The binder covers a mostly helical surface of gamma-soluble NSF attachment protein from Endopterygota, where leucine, phenylalanine, alanine, isoleucine and methionine side chains lie among charged and polar ones. It is a 63-residue minibinder that meets this surface with two helices. All structures and effects on binding described here come from calculation, not experiment.

Target sequence: MSKIEEANEHIRQAEKALKLTFLKWRPDYEVAADEYSHAATCFRIAKSYAQCKDCLVKAADCYKQTKAWFHAAKSIEQALVICKEMGDLSEISKLAHSACSLFQQHGSPESGVTALDKAAKMLEATQPQQALELFKRAADIIMVGPAVLCHKSKQIITKI

Starting binder: DEQQRDLRIVRRILRKIRRIRKRIDDDDDDDDDDEENRRIIRALFPYLQALFRRIEERSEREQ

Predicted structure:
């Protein structure tokens, strides 16, 4: 009870930070992201995983507004782990693709590949086609940096 | 079961390519070492693509 009440207080503080007033011209997305992240921690401890995931996604949205792509991607990665804890694999692929795109926007494609690999391992046993698609994207990201390698690989395939 | 084995092979090959890619990106690497590493990646990539195709074709036959 106190953890869920604590989480709801953090949500109220996040919504307050996003509200425009006479004295505030812009939402305070950084404060809101911090408050949503704290709410997510409280919900995780209380084992309210659906609400934990929702808060993590909201934190990521706030981080996007401040162009904090890395923090947004990390929030989505945490949501991905929460989905695994719930045993709900339905959103893991979507979350992995989102985290990967945010890591790429940050300039850290290796972190994006790591997120895709983590998600693919979670899906490997029960949803092998989704795991394959994540691996295919990871391969594309690794090879795009060496555009020469993709060009050379095309030539190698022709000789085979 | 075969599909699971093929996915594990894909994961292992991807990990190897990632390690080799990191060595190419290091500032202190010899140009000759970088070229050998690029050759290894060029050899592994078509094999990885062939594995993707095999897994996809197996899934289509099972549907």
């Amino acid at each position: 009870m106190s953890k869920i009440e604590e989480a709801n207080e953090h949500i109220r503080q996040a919504e307050k930070a996003l509200k425009l007033t006479f004295l505030k011209w812009r939402p305070d997305y950084e404060v809101a992201a911090d408050e949503y992240s704290h709410a997510a921690t409280c919900f995780r401890i209380a084992k309210s995983y659906a609400q934990c995931k929702d808060c993590l996604v909201k934190a990521a949205d706030c981080y996007k507004q401040t162009k904090a792509w890395f923090h947004a991607a990390k929030s989505i990665e945490q949501a991905l782990v929460i989905c695994k804890e719930m045993g709900d694999l339905s959103e893991i692929s979507k979350l992995a693709h989102s985290a990967c795109s945010l890591f790429q926007q940050h300039g850290s494609p290796e972190s994006g590949v790591t997120a895709l690999d983590k998600a693919a391992k979670m899906l490997e046993a029960t949803q092998p086609q989704q795991a394959l698609e994540l691996f295919k994207r990871a391969a594309d990201i690794i090879m795009v940096g060496p555009a020469v390698l993709c060009h050379k690989s095309k030539q190698i395939i022709t000789k085979i | 079961d075969e599909q699971q084995r093929d996915l594990r092979i894909v994961r292992r090959i991807l990990r190897k390519i990632r390690r080799i890619r990191k060595r190419i990106d290091d500032d202190d690497d010899d140009d000759d070492d970088d070229e050998e590493n690029r050759r290894i990646i060029r050899a592994l990539f078509p094999y990885l693509q062939a594995l993707f195709r095999r897994i996809e074709e197996r899934s289509e036959r099972e549907q």

The first mutant is E56S, in the binder's second helix. E56 rests against target L132 and forms a salt bridge with K136, although it also lies near the like-charged E133. The substitution is computed to be unfavorable. Serine only grazes Q129, L132 and K136, suggesting that the lost bridge and packing outweigh any relief from repulsion.

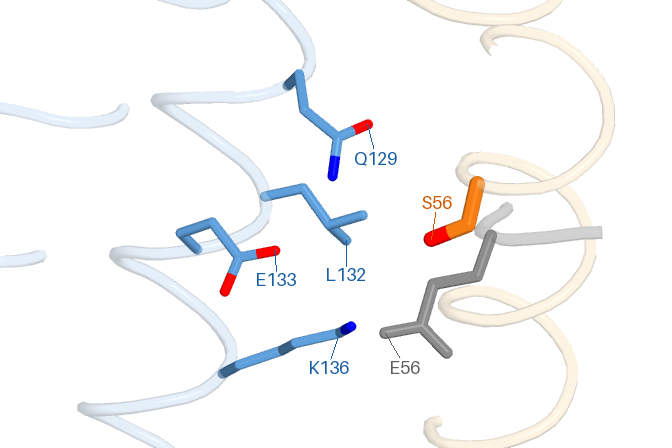
E56S with target Q129, L132, E133 and K136, showing the old side chain in gray, the new one in orange and target residues in blue. Only one of the repeated predictions is pictured each time, with dashes for its possible hydrogen bonds; some don't hold up in repeat predictions, and the text doesn't count them.

L7A and I55F change both helices. Binder L7 sits among target E124, P128, L132 and F135, while I55 leans on L132. This mutant underperforms badly in silico, and no reliable bound arrangement emerges. Alanine may leave a hollow in the hydrophobic contact, or phenylalanine may crowd it; the effects cannot be separated.

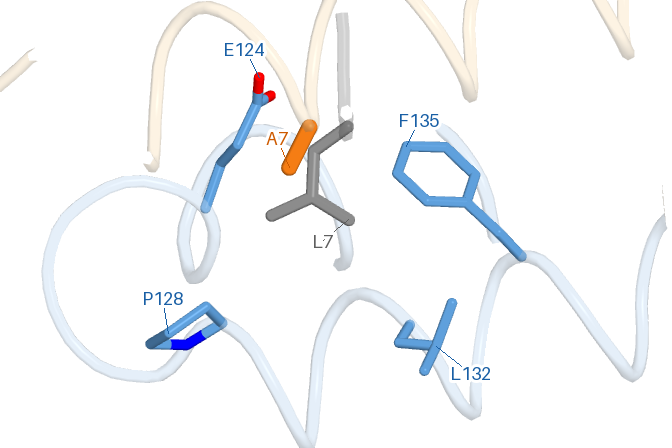
L7A, laid onto the earlier design's pose, with target E124, P128, L132 and F135.

R18Y comes with E56F. In the first helix, R18 makes a salt bridge with target E110, hydrogen-bonds to the E110 backbone and to T114, and lies against V113 and I142. E56 pairs with K136. The substitutions are expected to hurt severely, leaving the binder's placement uncertain. Phenylalanine cannot keep the K136 bridge, and either ring may be awkward to accommodate.

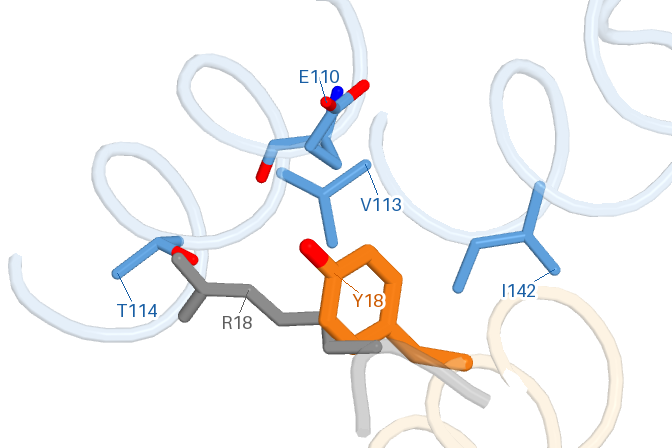
R18Y with target E110, V113, T114 and I142.

R18L and R21V replace neighboring arginines, R18 with its network around target E110 and R21 lying against I142 and G145. The pair is computed to be strongly unfavorable, and the complex cannot be modelled with confidence. Branched hydrocarbons may suit this partly polar end of the site poorly, or removing both charges at once may be too much.

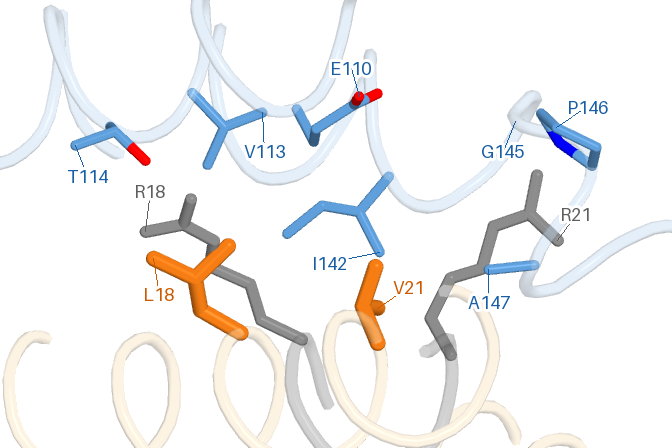
R18L and R21V with target E110, V113, T114, I142 and G145.

R8Q alters a first-helix arginine that just brushes target E124. The mutant performs about the same in silico. Glutamine brushes E124 too, so the charge seems to contribute little in this design.

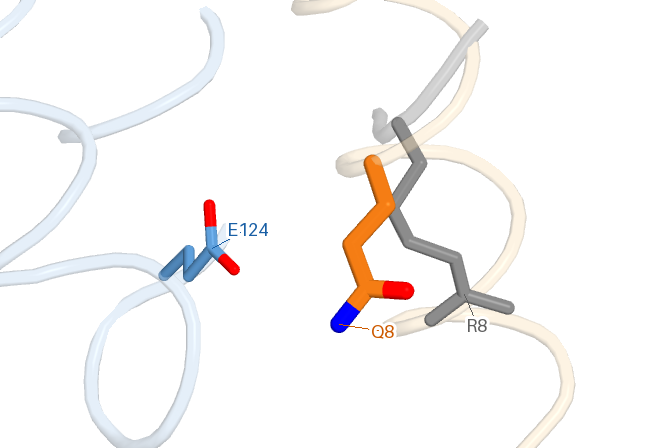
R8Q with target E124.

K16R exchanges a binder lysine that has no lasting contact with the target. It is computed to be neutral. Arginine keeps the charge and likewise finds no steady partner.

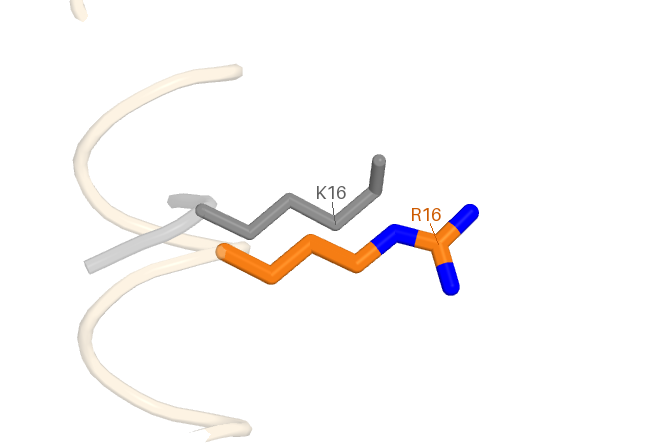
K16R, with no target residue close enough to be drawn.

Q4I and L7I lie a turn apart. Binder Q4 hydrogen-bonds to the backbone of target E124, and L7 fills the space among E124, P128, L132 and F135. Together they are expected to hurt. I4 touches A125 and binder R8 gains a salt bridge with E124, but I7 retains only P128 and F135. Isoleucine branches closer to the backbone and may fill the leucine's place less well, though neither substitution is isolated.

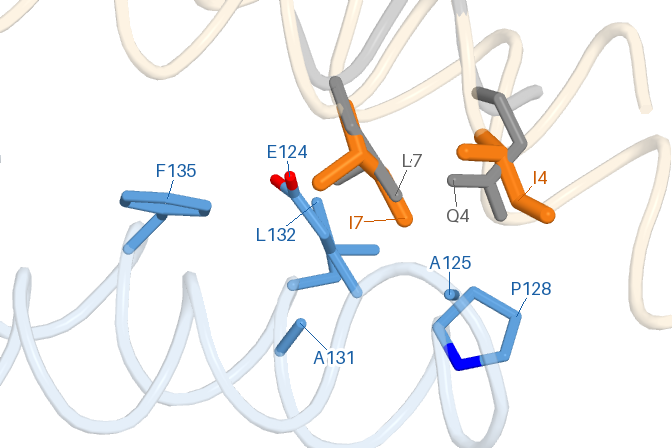
Q4I and L7I with target E124, A125, P128, L132 and F135.

Q4M changes only the glutamine that bonds to the target's E124 backbone. It makes no appreciable computed difference. Methionine lies against E124 and A125, apparently trading the hydrogen bond for packing of similar worth.

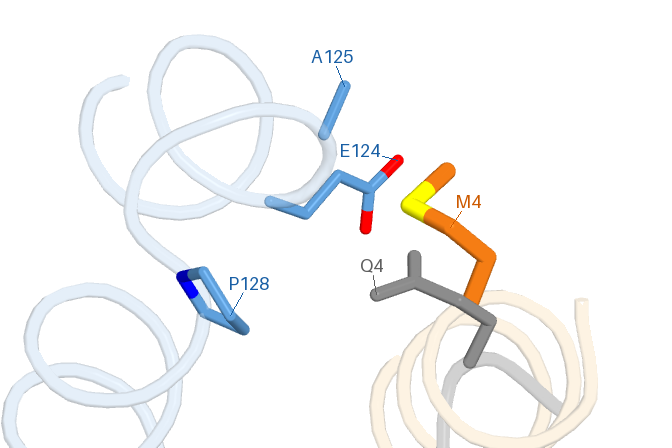
Q4M with target E124, A125 and P128.

L14V is paired with S59D. Binder L14 covers target F135 and A139, and S59 touches and hydrogen-bonds to Q129. The mutant underperforms in silico. Valine keeps F135 but misses A139, and aspartate hardly reaches Q129. In the binder, F52 also loses F135 and E56 loses L132, while V10 gains L132, R18 packs against T114 and R15 bridges to D117. Thinner packing at the center is a plausible cause, with the blame undivided between the substitutions.

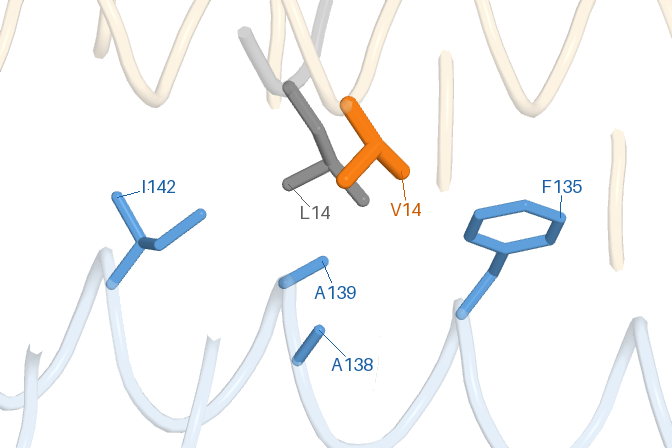
L14V with target F135, A138, A139 and I142.

F52N and I55M both fall in the second helix. F52 spans target L132, F135, K136 and A139, and I55 adjoins L132. The combination is computed to be highly unfavorable and yields no trustworthy complex. Putting a small polar amide in place of a broad ring probably strips the hydrophobic patch of its cover, although methionine may contribute.

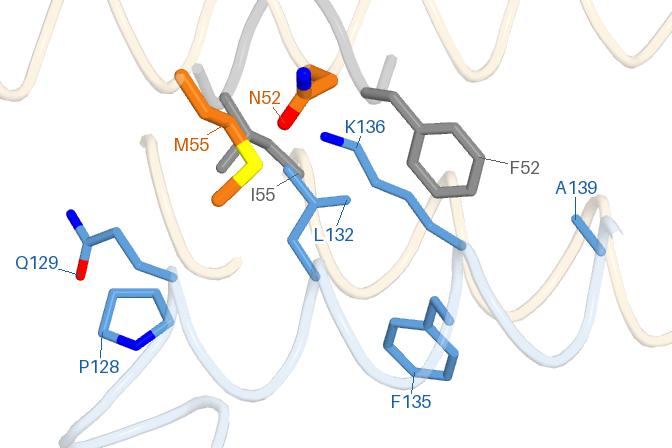
F52N and I55M with target L132, F135, K136 and A139.

L48I changes a second-helix leucine that makes only glancing contact with target A139. It is expected to hurt greatly, with the binder no longer placed reliably. So faint a contact does not explain this. Isoleucine might disturb the packing between the binder's own helices.

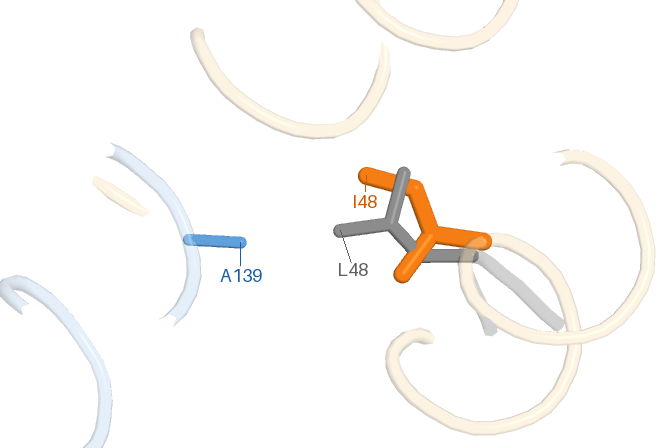
L48I, laid onto the earlier design's pose, with target A139.

K22H accompanies R38K. Binder K22 has no persistent partner on the target, whereas R38 rests on L149. The computed result is essentially unchanged. H22 touches and hydrogen-bonds to E110, and binder R15 bridges to D117, but K38 merely skims A147. These peripheral gains and losses may cancel, or each may matter little.

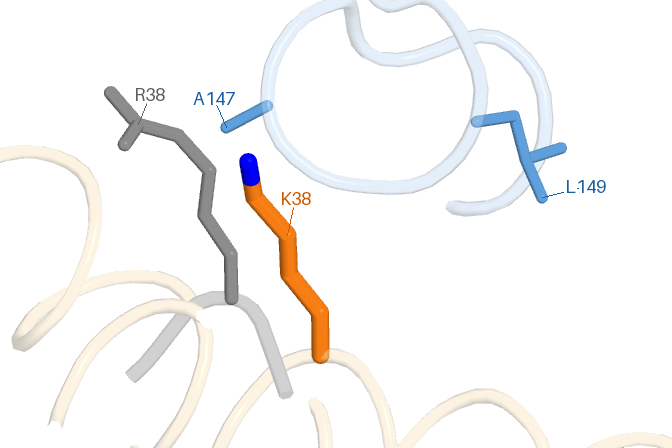
R38K with target A147 and L149.

S59L replaces the serine that hydrogen-bonds to target Q129 near the end of the second helix. This mutant outperforms the starting design in silico and becomes the best design so far. Leucine packs against P128 as well as Q129, and binder R15 picks up a salt bridge with D117. Covering the proline ring probably offers more than an exposed hydrogen bond, for which water competes.

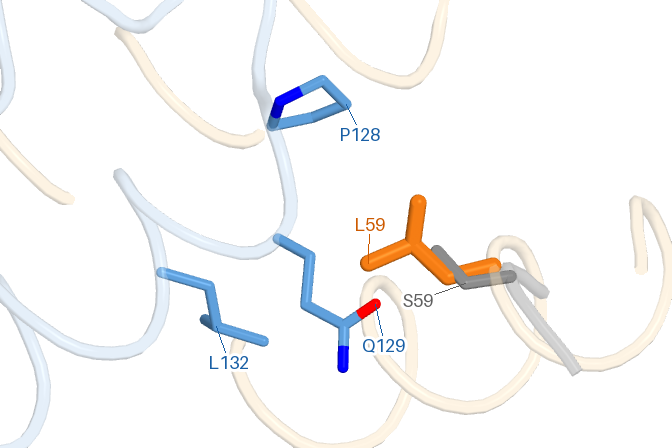
S59L with target P128, Q129 and L132.

On the L59 background, R18S replaces the arginine that engages target E110, V113, T114 and I142. It is computed to be roughly neutral. Serine scarcely reaches V113 and I142, while binder R11 switches its salt bridge from E124 to D117 and R15 is no longer near the like-charged K121. The R18 network thus looks dispensable here, so the earlier setbacks may reflect the particular replacements or their companion substitutions.

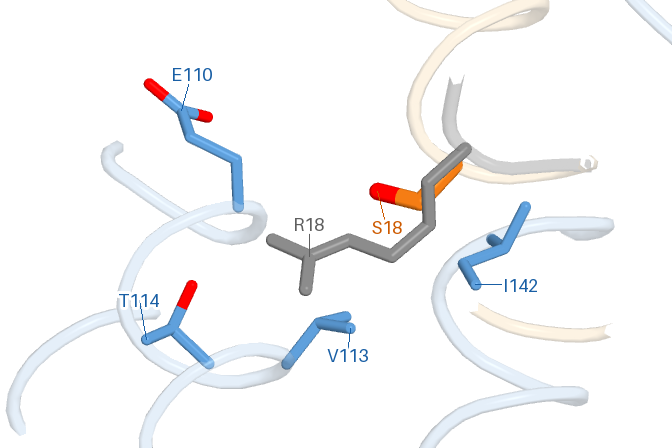
R18S with target E110, V113, T114 and I142.

R21A changes an arginine that, in the best design so far, lies against target I142 and hydrogen-bonds to its backbone. It is expected neither to help nor to hurt. Alanine grazes A147 and V148, and binder R18 loses its bond to the E110 backbone. However, binder K22 bridges to E110 and I24 settles against A147, so neighbors may compensate.

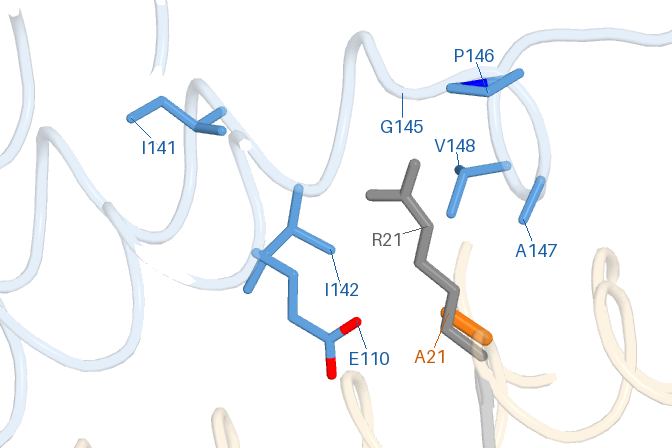
R21A with target E110, I142, A147 and V148.

Q4L and P46A come next. Binder Q4 now rests on target A125, and P46, in the second helix, makes no sustained contact. The pair is computed to be favorable, and both join S59L in the best design so far. L4 packs against E124 and A125, while A46 stays clear of the target. Binder R8 bridges to E124, R11 moves from E124 to D117, and R15 leaves both D117 and K121. Methionine made similar contacts at position 4 without benefit, so removing a helix-disrupting proline may matter, but neither substitution can be credited alone.

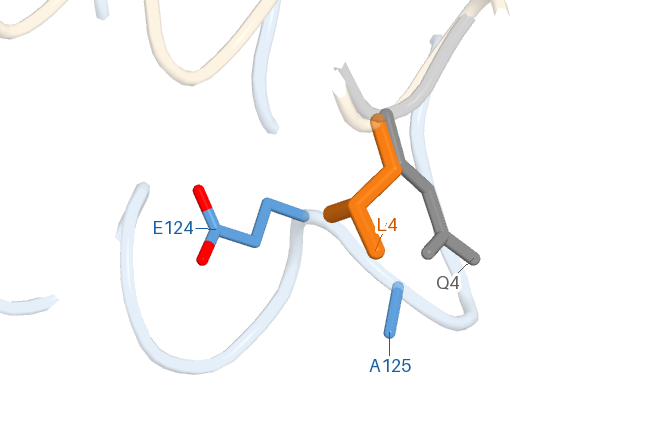
Q4L with target E124 and A125.

R18E and F52L are introduced into this new design, where R18 still pairs with target E110 and F52 spans L132, F135, K136 and A139. The mutant underperforms by a wide margin in silico. E18 makes only faint contact with V113, L52 keeps L132 and K136 but loses F135 and A139, and binder R21 loses its bond to the I142 backbone. Since serine was tolerated at 18, likelier causes are the smaller side chain at 52, a negative charge near E110, or both.

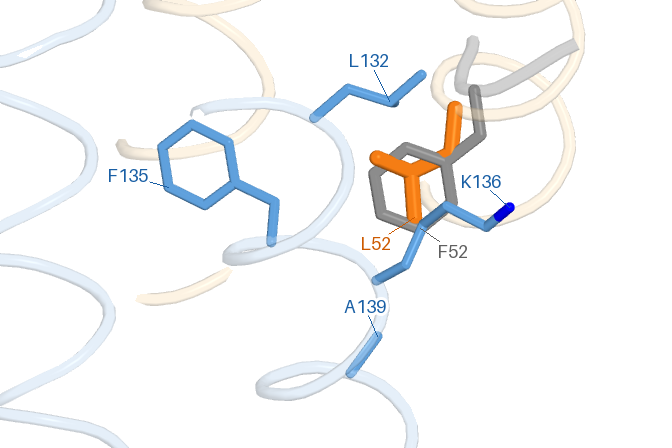
F52L with target L132, F135, K136 and A139.

I24M and I55V alter a binder residue that skims target A147 and another that leans on L132. The computed effect is negligible. M24 has no steady contact and binder L7 loses A131, but V55 still reaches L132, suggesting that a smaller branched side chain is enough there.

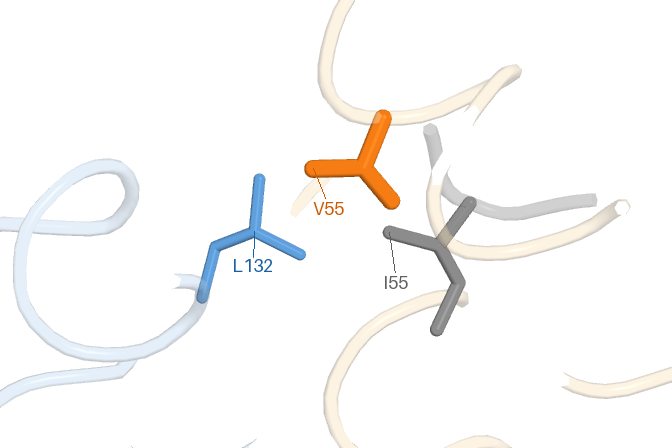
I55V with target L132.

The best design overall carries Q4L, P46A and S59L. It outperforms the starting design by a large margin in silico, and its interface is predicted with confidence.

Final binder: DEQLRDLRIVRRILRKIRRIRKRIDDDDDDDDDDEENRRIIRALFAYLQALFRRIEERLEREQ

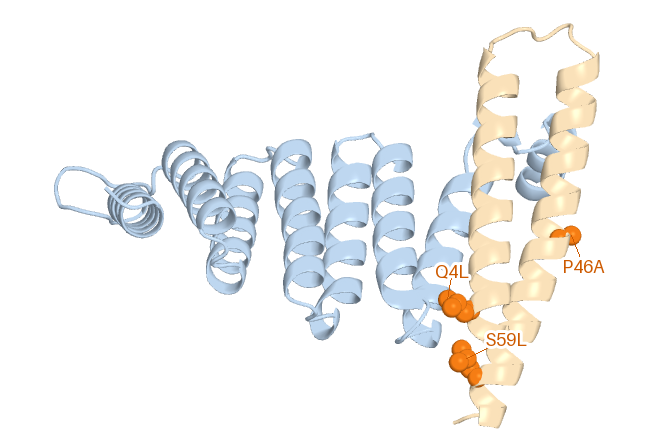
The final complex, with the target in pale blue, the binder in pale orange and the side chains that differ from the start as orange spheres.

The predictions favor thorough hydrophobic cover of target P128, L132, F135 and A139. Binder L7, L14 and F52 supply much of it, supported by V10 and by isoleucine or valine at 55, while I41 and F45 cover target M143. Mutants that shrink or reshape 7, 14 or 52 all fare worse, although each carries another substitution. Leucine at 59 extends the cover to P128 and Q129 and is the only substitution computed to help by itself. Leucine at 4, against E124 and A125, is favored in combination with alanine in place of proline at 46.

Around this core, the predictions favor keeping glutamate at binder position 56 opposite target K136, and leucine at 48 despite its slight contact. The binder's arginines complement target E110, D117 and E124, but those at 8, 18 and 21 each tolerated a small or polar replacement in the design tested. The changes to avoid are serine at 56, isoleucine at 48 and, less certainly, smaller side chains in the core, an acidic or bulky hydrophobic residue at 18, or the loss of both R18 and R21.